Q: How can a binder grip a site where exposed strand backbone, which needs hydrogen-bond partners, lies beside loops and helices mixing charged and nonpolar side chains? That is the problem a bacterial DGC domain protein poses for this nanobody.

Target: MTGQRSRKATLLYSCSGCSDVAQLANEVAVRLDHAGHAEMSCIAGVGGGVPGLVRKARSGRVIIAIDGCQMHCAEHCLKRADVRPDHHVRLYEKGLRKRRGRRYGEEDIEQVVDQVVTLINTLDH

Starting nanobody: QVQLQESGGGLVQAGGSLRLSCAASGSISSFNLVGWYRQAPGKLRELVAAITRSGSLIYADSVKGRFTISRDNAKNTVYLQMNSLKAEDTAVYYCNAARNSDRTRTNYWGQGTQVTVSS

In silico complex, binder last:
Amino acid sequence: MTGQRSRKATLLYSCSGCSDVAQLANEVAVRLDHAGHAEMSCIAGVGGGVPGLVRKARSGRVIIAIDGCQMHCAEHCLKRADVRPDHHVRLYEKGLRKRRGRRYGEEDIEQVVDQVVTLINTLDH
Amino acid sequence: QVQLQESGGGLVQAGGSLRLSCAASGSISSFNLVGWYRQAPGKLRELVAAITRSGSLIYADSVKGRFTISRDNAKNTVYLQMNSLKAEDTAVYYCNAARNSDRTRTNYWGQGTQVTVSS
Repeated sequence: MTGQRSRKATLLYSCSGCSDVAQLANEVAVRLDHAGHAEMSCIAGVGGGVPGLVRKARSGRVIIAIDGCQMHCAEHCLKRADVRPDHHVRLYEKGLRKRRGRRYGEEDIEQVVDQVVTLINTLDH
Repeated sequence: QVQLQESGGGLVQAGGSLRLSCAASGSISSFNLVGWYRQAPGKLRELVAAITRSGSLIYADSVKGRFTISRDNAKNTVYLQMNSLKAEDTAVYYCNAARNSDRTRTNYWGQGTQVTVSS
């Protein structure tokens, strides 16, 4: 399959709540955007019904939602906008659990970043 | 715009080694990810190894400790050193590069090179 394939960059939506796993989800999305692997978009705007942000979420681009815990806040916000993510990353399934008052370390963040880089590349096919 | 050309595949005995090369027609340092996928008959294509723009290395669990990905930016070439080859490594290996620019993600693929590991 020699050649070139193009699409709009993957959209990332992460939860950003108060727990350490929610903050990990947010940091993963920020790093992926800054490193040029995907485009982070505003989950709060989607949840709040901001028209331009909802329109972006409904645009048909590939979407990865990243949630830290079983509350699935990012997924829920997208569902309210009638958007189903193409893949839903759930950090608790990766052995990462909510811990109050503690932050995940650099190694934890980088492991998740690497896993999502792999996922983005796979979803290009 | 960018062309990828694989080389170095072939027939090898189990336990042996091969080194794959992927030559790019343009600068590989501008890609967000460069790497290798493989596909065996009747199976889905799977990631083998990749290098991110920041230099992070990613390996599939099945090849960790046996395969090494590297790049030479001056030669615009990506390498996959494959050691301790097993029959399960038999597949067509594809070079892949991905770039995000102007909110567009572009993937470039080579034609593939066959690796066959005999027992």

A: In the starting model, the nanobody's CDR3 pairs with the target's N-terminal strand, while CDR1, CDR2 and framework residues meet its C-terminal helix. All structures and binding effects here are computed predictions, with no experimental measurements behind them. Numbering is sequential along each chain.

Q: Each round makes replacements in the running best nanobody, initially the starting one. Does R103N+T104S send binding up, down, or leave it flat?

A: Down, by prediction. Binder R103 in CDR3 forms a salt bridge with target E39 and a backbone hydrogen bond with target A9, while binder T104 only grazes the strand. Losing the bridge may matter, but the variant has no reliable pose to check.

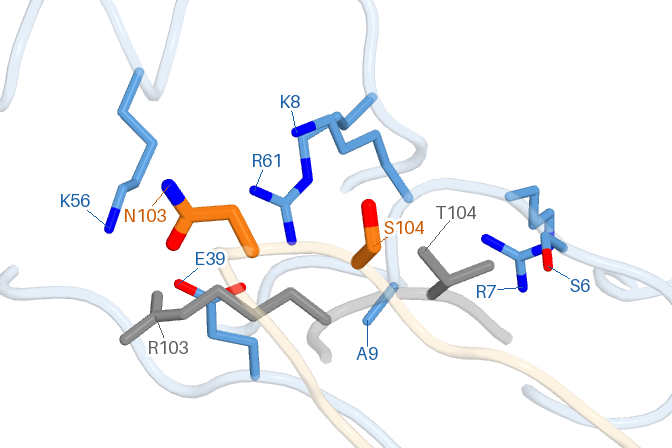
R103N+T104S near target S6 to A9, E39 and K56, with old side chains gray, new ones orange and target residues blue. In every panel, a dashed line is a polar contact in that particular model; the discussion ignores those that don't recur across predictions.

Q: Should I expect R103T+T104I to leave binding intact, or change it?

A: Expect a change for the worse. Threonine has neither arginine's reach nor its charge to pair with target E39. The variant's placement is uncertain, and isoleucine's share cannot be separated out.

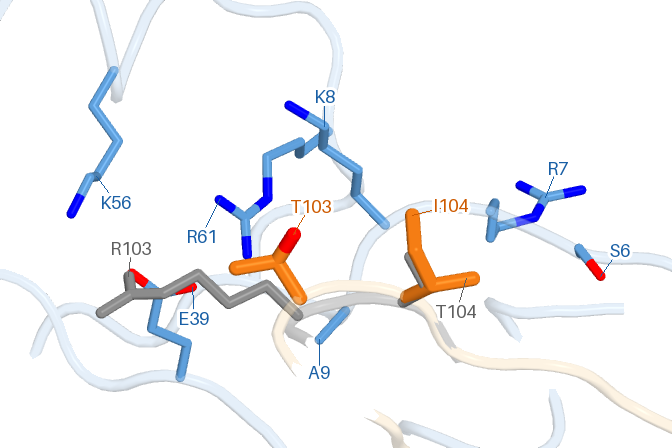
R103T+T104I near target S6 to A9, E39 and K56.

Q: Is R103T alone favourable?

A: No, it is predicted to be unfavourable. No dependable pose emerges, but this round isolates binder R103. Its bridge to target E39 plausibly outweighs its closeness to the positive target K56.

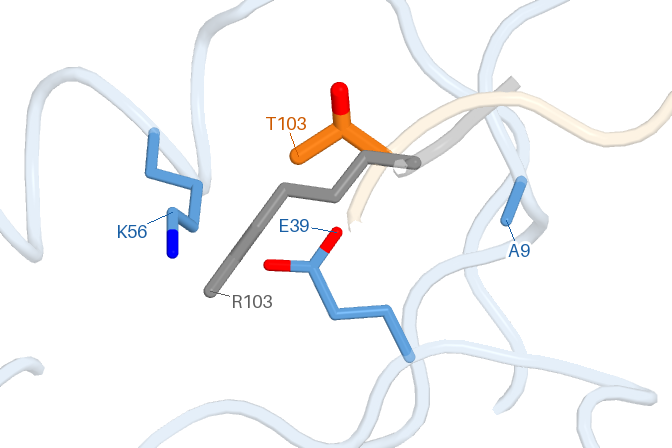
R103T with target A9, E39 and K56.

Q: Up, down, or flat for A98S+T104N?

A: Predicted binding goes down. In CDR3, A98 just brushes target N121, and T104 the target strand. Those light contacts do not explain the loss, and the new ones cannot be trusted.

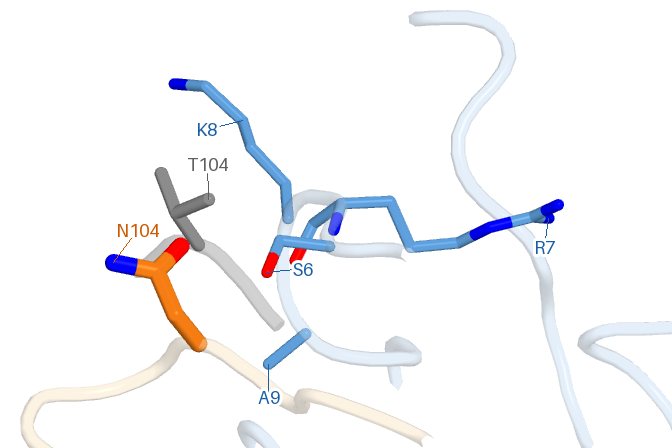
T104N beside target S6 to A9.

Q: Would I58Y+T104M preserve binding or change it?

A: Change it for the worse, the model says. Binder I58 in CDR2 rests against target D114 and V117. A tyrosine ring may fit that helix poorly, but with two replacements and an unresolved pose, the cause stays open.

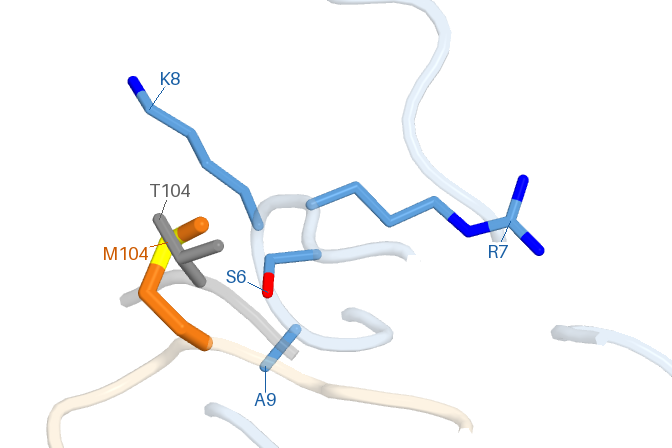
T104M beside target S6 to A9.

Q: Does Y108G favour binding?

A: No, the prediction is far worse. Binder Y108, at the end of CDR3, lies against target Q4. Glycine removes that side chain and loosens the backbone, which could unsettle the strand pairing, though no reliable pose confirms it.

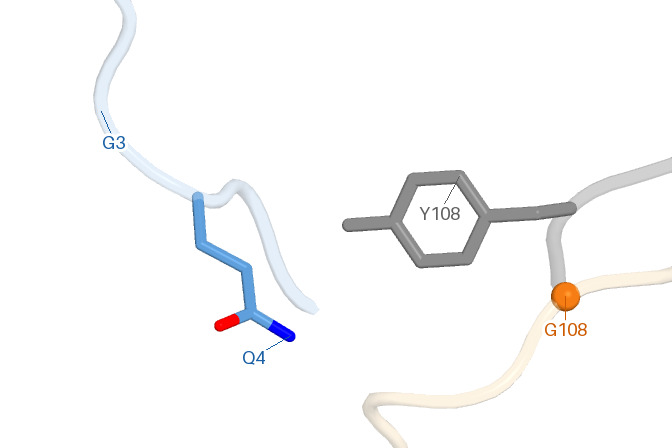
Y108G with target G3 and Q4.

Q: Which way does T52S+I58F move binding, if at all?

A: Down, as computed, so the starting design remains the running best. Binder T52 skims target V117, beside the contact made by binder I58. The new arrangement is uncertain. A ring at 58 again accompanies a loss, but again alongside another replacement.

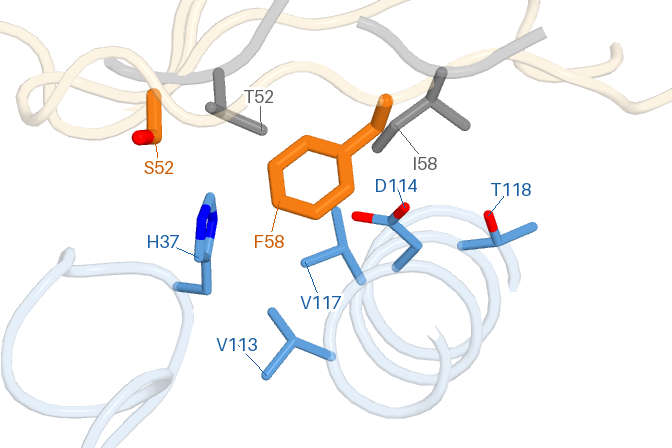
T52S+I58F near target H37, D114, V117 and T118.

Q: Should I expect N100M to leave binding as it is?

A: Expect a change for the better, making this the running best. Binder N100 in CDR3 hydrogen-bonds to the backbone of target G36 and H37. Methionine gives up those bonds but lies against target A9, G36, H37 and A38. Its long, flexible, nonpolar chain probably covers this loop better than a short amide does.

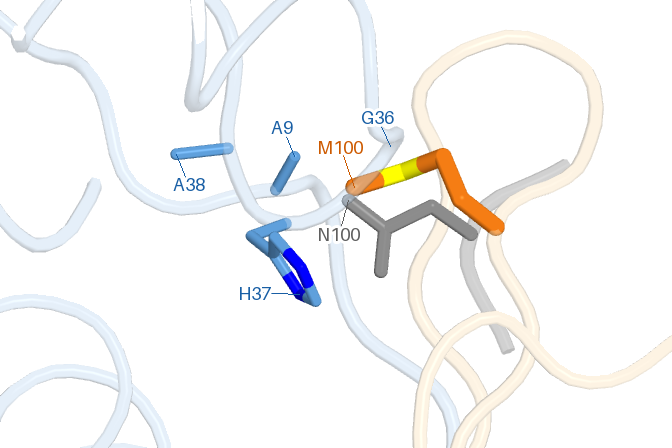
N100M with target A9, G36, H37 and A38.

Q: Is S56E a favourable addition?

A: No, it is modelled as unfavourable. Binder S56 in CDR2 sits lightly against target D114. Glutamate brings a negative charge close to that aspartate, so repulsion is the likely cost.

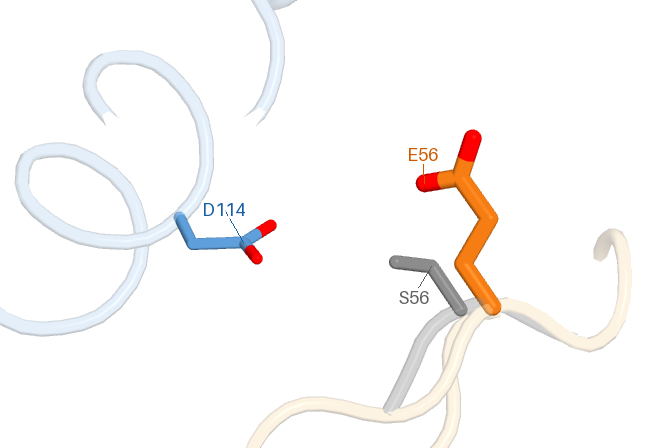
S56E beside target D114.

Q: Up, down, or flat with Y108R?

A: Far down, in the prediction. Tyrosine's contact with target Q4 disappears, and arginine scarcely reaches target G3. Binder framework residue Y37 also loses its packing against target H125. Together with the glycine result, this suggests that position 108 needs a side chain that settles against target Q4.

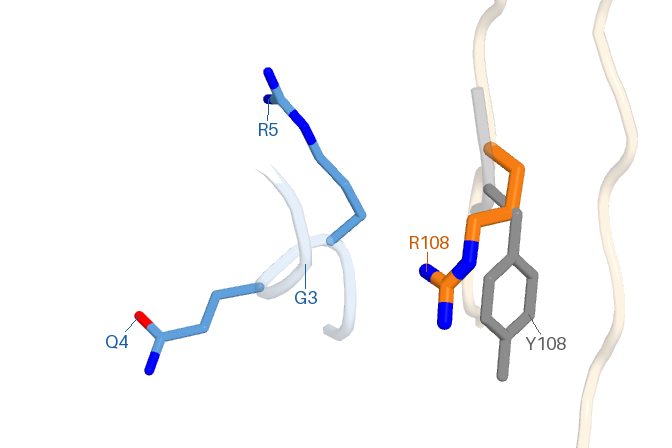
Y108R with target G3, Q4 and R5.

Q: Does N32Q+M100H leave binding intact or alter it?

A: It alters predicted binding for the worse. In CDR1, Q32 touches target G36 and H37 but lacks asparagine's hydrogen bond to the target A35 backbone. Binder H100 gains a hydrogen bond to the target G36 backbone but loses contact with target H37, and binder L33 leaves target V117. The new bond apparently does not repay these losses, though either replacement could be responsible.

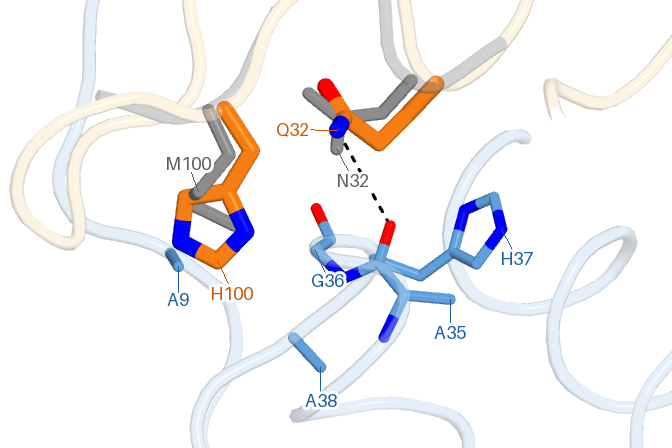
N32Q+M100H with target A9 and A35 to A38.

Q: Would T106K+Y108W be favourable?

A: No, it is computed to be unfavourable. Binder T106 hydrogen-bonds to target S6 and touches target Q4, whereas lysine only leans on that serine. Binder W108 keeps the target Q4 contact and adds a hydrogen bond. Elsewhere, binder R103 loses a salt bridge with target D33 and comes near target K56. The lost polar contacts may be the cost, so tryptophan cannot be judged separately.

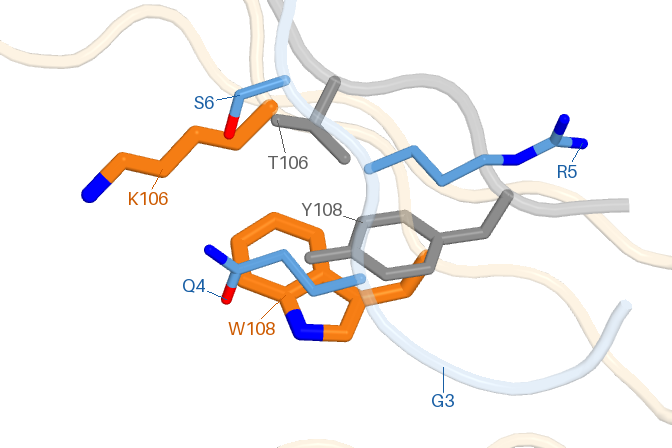
T106K+Y108W along target G3 to S6.

Q: Does binding rise, fall, or stay flat with S56Y+I58Y?

A: It is predicted to fall. Binder Y56 lies against target D114 and Q115, while Y58 trades isoleucine's contacts with target D114 and V117 for T118. Binder L47 loses target T118, and binder N32 switches its hydrogen bond from target A35 to H37. The two rings seem to shift how the nanobody sits, and the contacts gained do not appear to compensate.

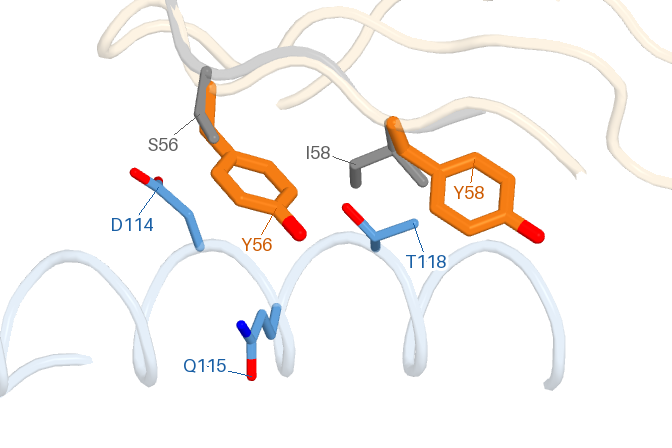
S56Y+I58Y near target D114, Q115 and T118, with the old binder laid onto the new pose.

Q: Should L33Y+T104I leave binding unchanged?

A: It should change it for the better, according to the prediction, and both join M100 in the running best. Binder L33 in CDR1 touches target H37 and V117, whereas tyrosine spans target V117 and N121, a helical turn apart. Binder I104 settles against target R7 and K8, which threonine only grazed. Binder S56 also gains a hydrogen bond to target D114. Fuller packing may explain the gain, but neither replacement is tested alone.

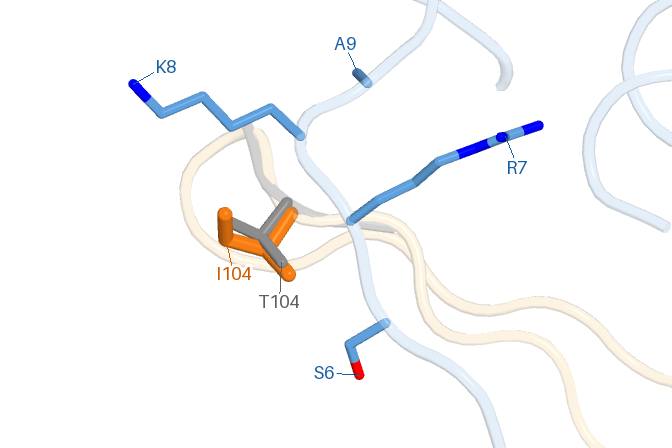
T104I beside target S6 to A9.

Q: Is I104S+N107H favourable?

A: Yes, it is predicted to be favourable and becomes the running best. Serine gives up isoleucine's packing on the target strand. Binder H107 keeps the backbone hydrogen bond with target R5, while its ring nestles against target N121, D124 and H125, with hydrogen bonds to the last two. Histidine offers both a flat surface and polar nitrogens, making it the likelier source of the gain, although this round does not isolate it.

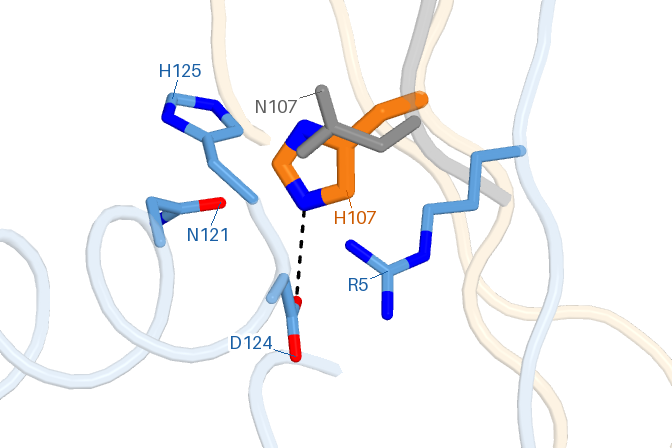
N107H with target R5, N121, D124 and H125.

Q: Up, down, or flat for M100L?

A: Down in the model, so methionine stays. Binder M100 reaches target A9, G36 and A38, while leucine keeps only G36. Nonpolar character alone seems insufficient, as the shorter, branched chain covers less of the patch.

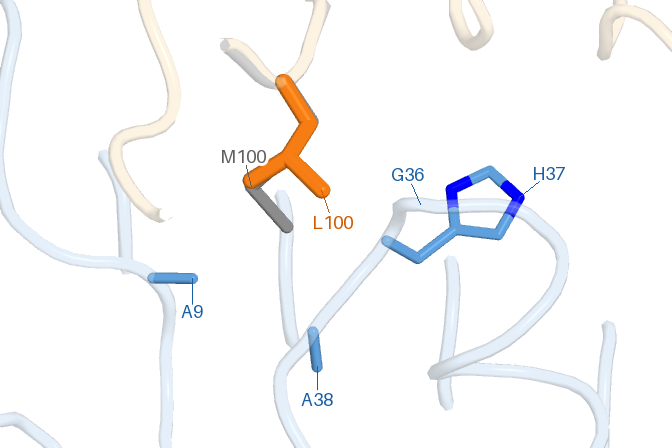
M100L with target A9, G36, H37 and A38.

Q: Which design comes out best overall?

A: The one carrying L33Y+N100M+T104S+N107H. Its predicted binding is far better than the starting design's, and its interface is modelled with confidence.

Final nanobody: QVQLQESGGGLVQAGGSLRLSCAASGSISSFNYVGWYRQAPGKLRELVAAITRSGSLIYADSVKGRFTISRDNAKNTVYLQMNSLKAEDTAVYYCNAARMSDRSRTHYWGQGTQVTVSS

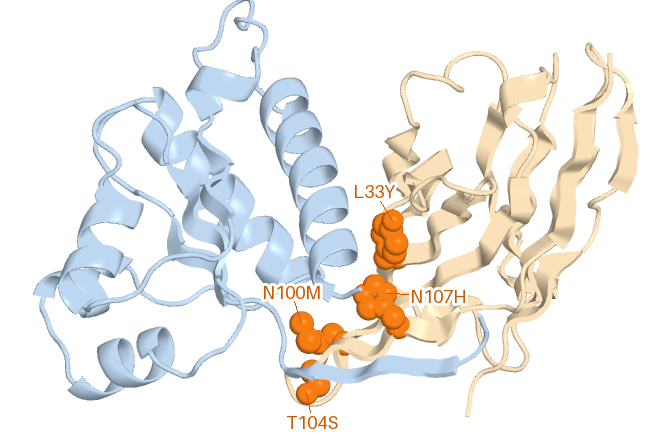
The whole final complex, with the target pale blue, the binder pale orange and side chains that differ from the start as orange spheres.

Q: What does this target want from a binder?

A: The predictions favour a binder whose backbone at 103, 105, 107 and 109 pairs with the target's N-terminal strand. Along that stretch, they favour arginine at 103 for target E39 and tyrosine at 108 against target Q4. Binder R105 bridges to target D124 and binder T106 bonds to target S6, though neither is tested alone. Over the target loop around G36, methionine at 100 does better than asparagine or leucine.

At the target's C-terminal helix, the evidence comes mostly from paired replacements. It points to tyrosine at binder 33, histidine at 107 and isoleucine kept at 58. Position 104 seems less demanding, since both isoleucine and serine appear in improved designs.

The predictions most strongly disfavour glycine or arginine at binder 108. They also count against removing the charge at 103, placing an acid at 56 beside target D114 and, less certainly, putting aromatic rings at 58.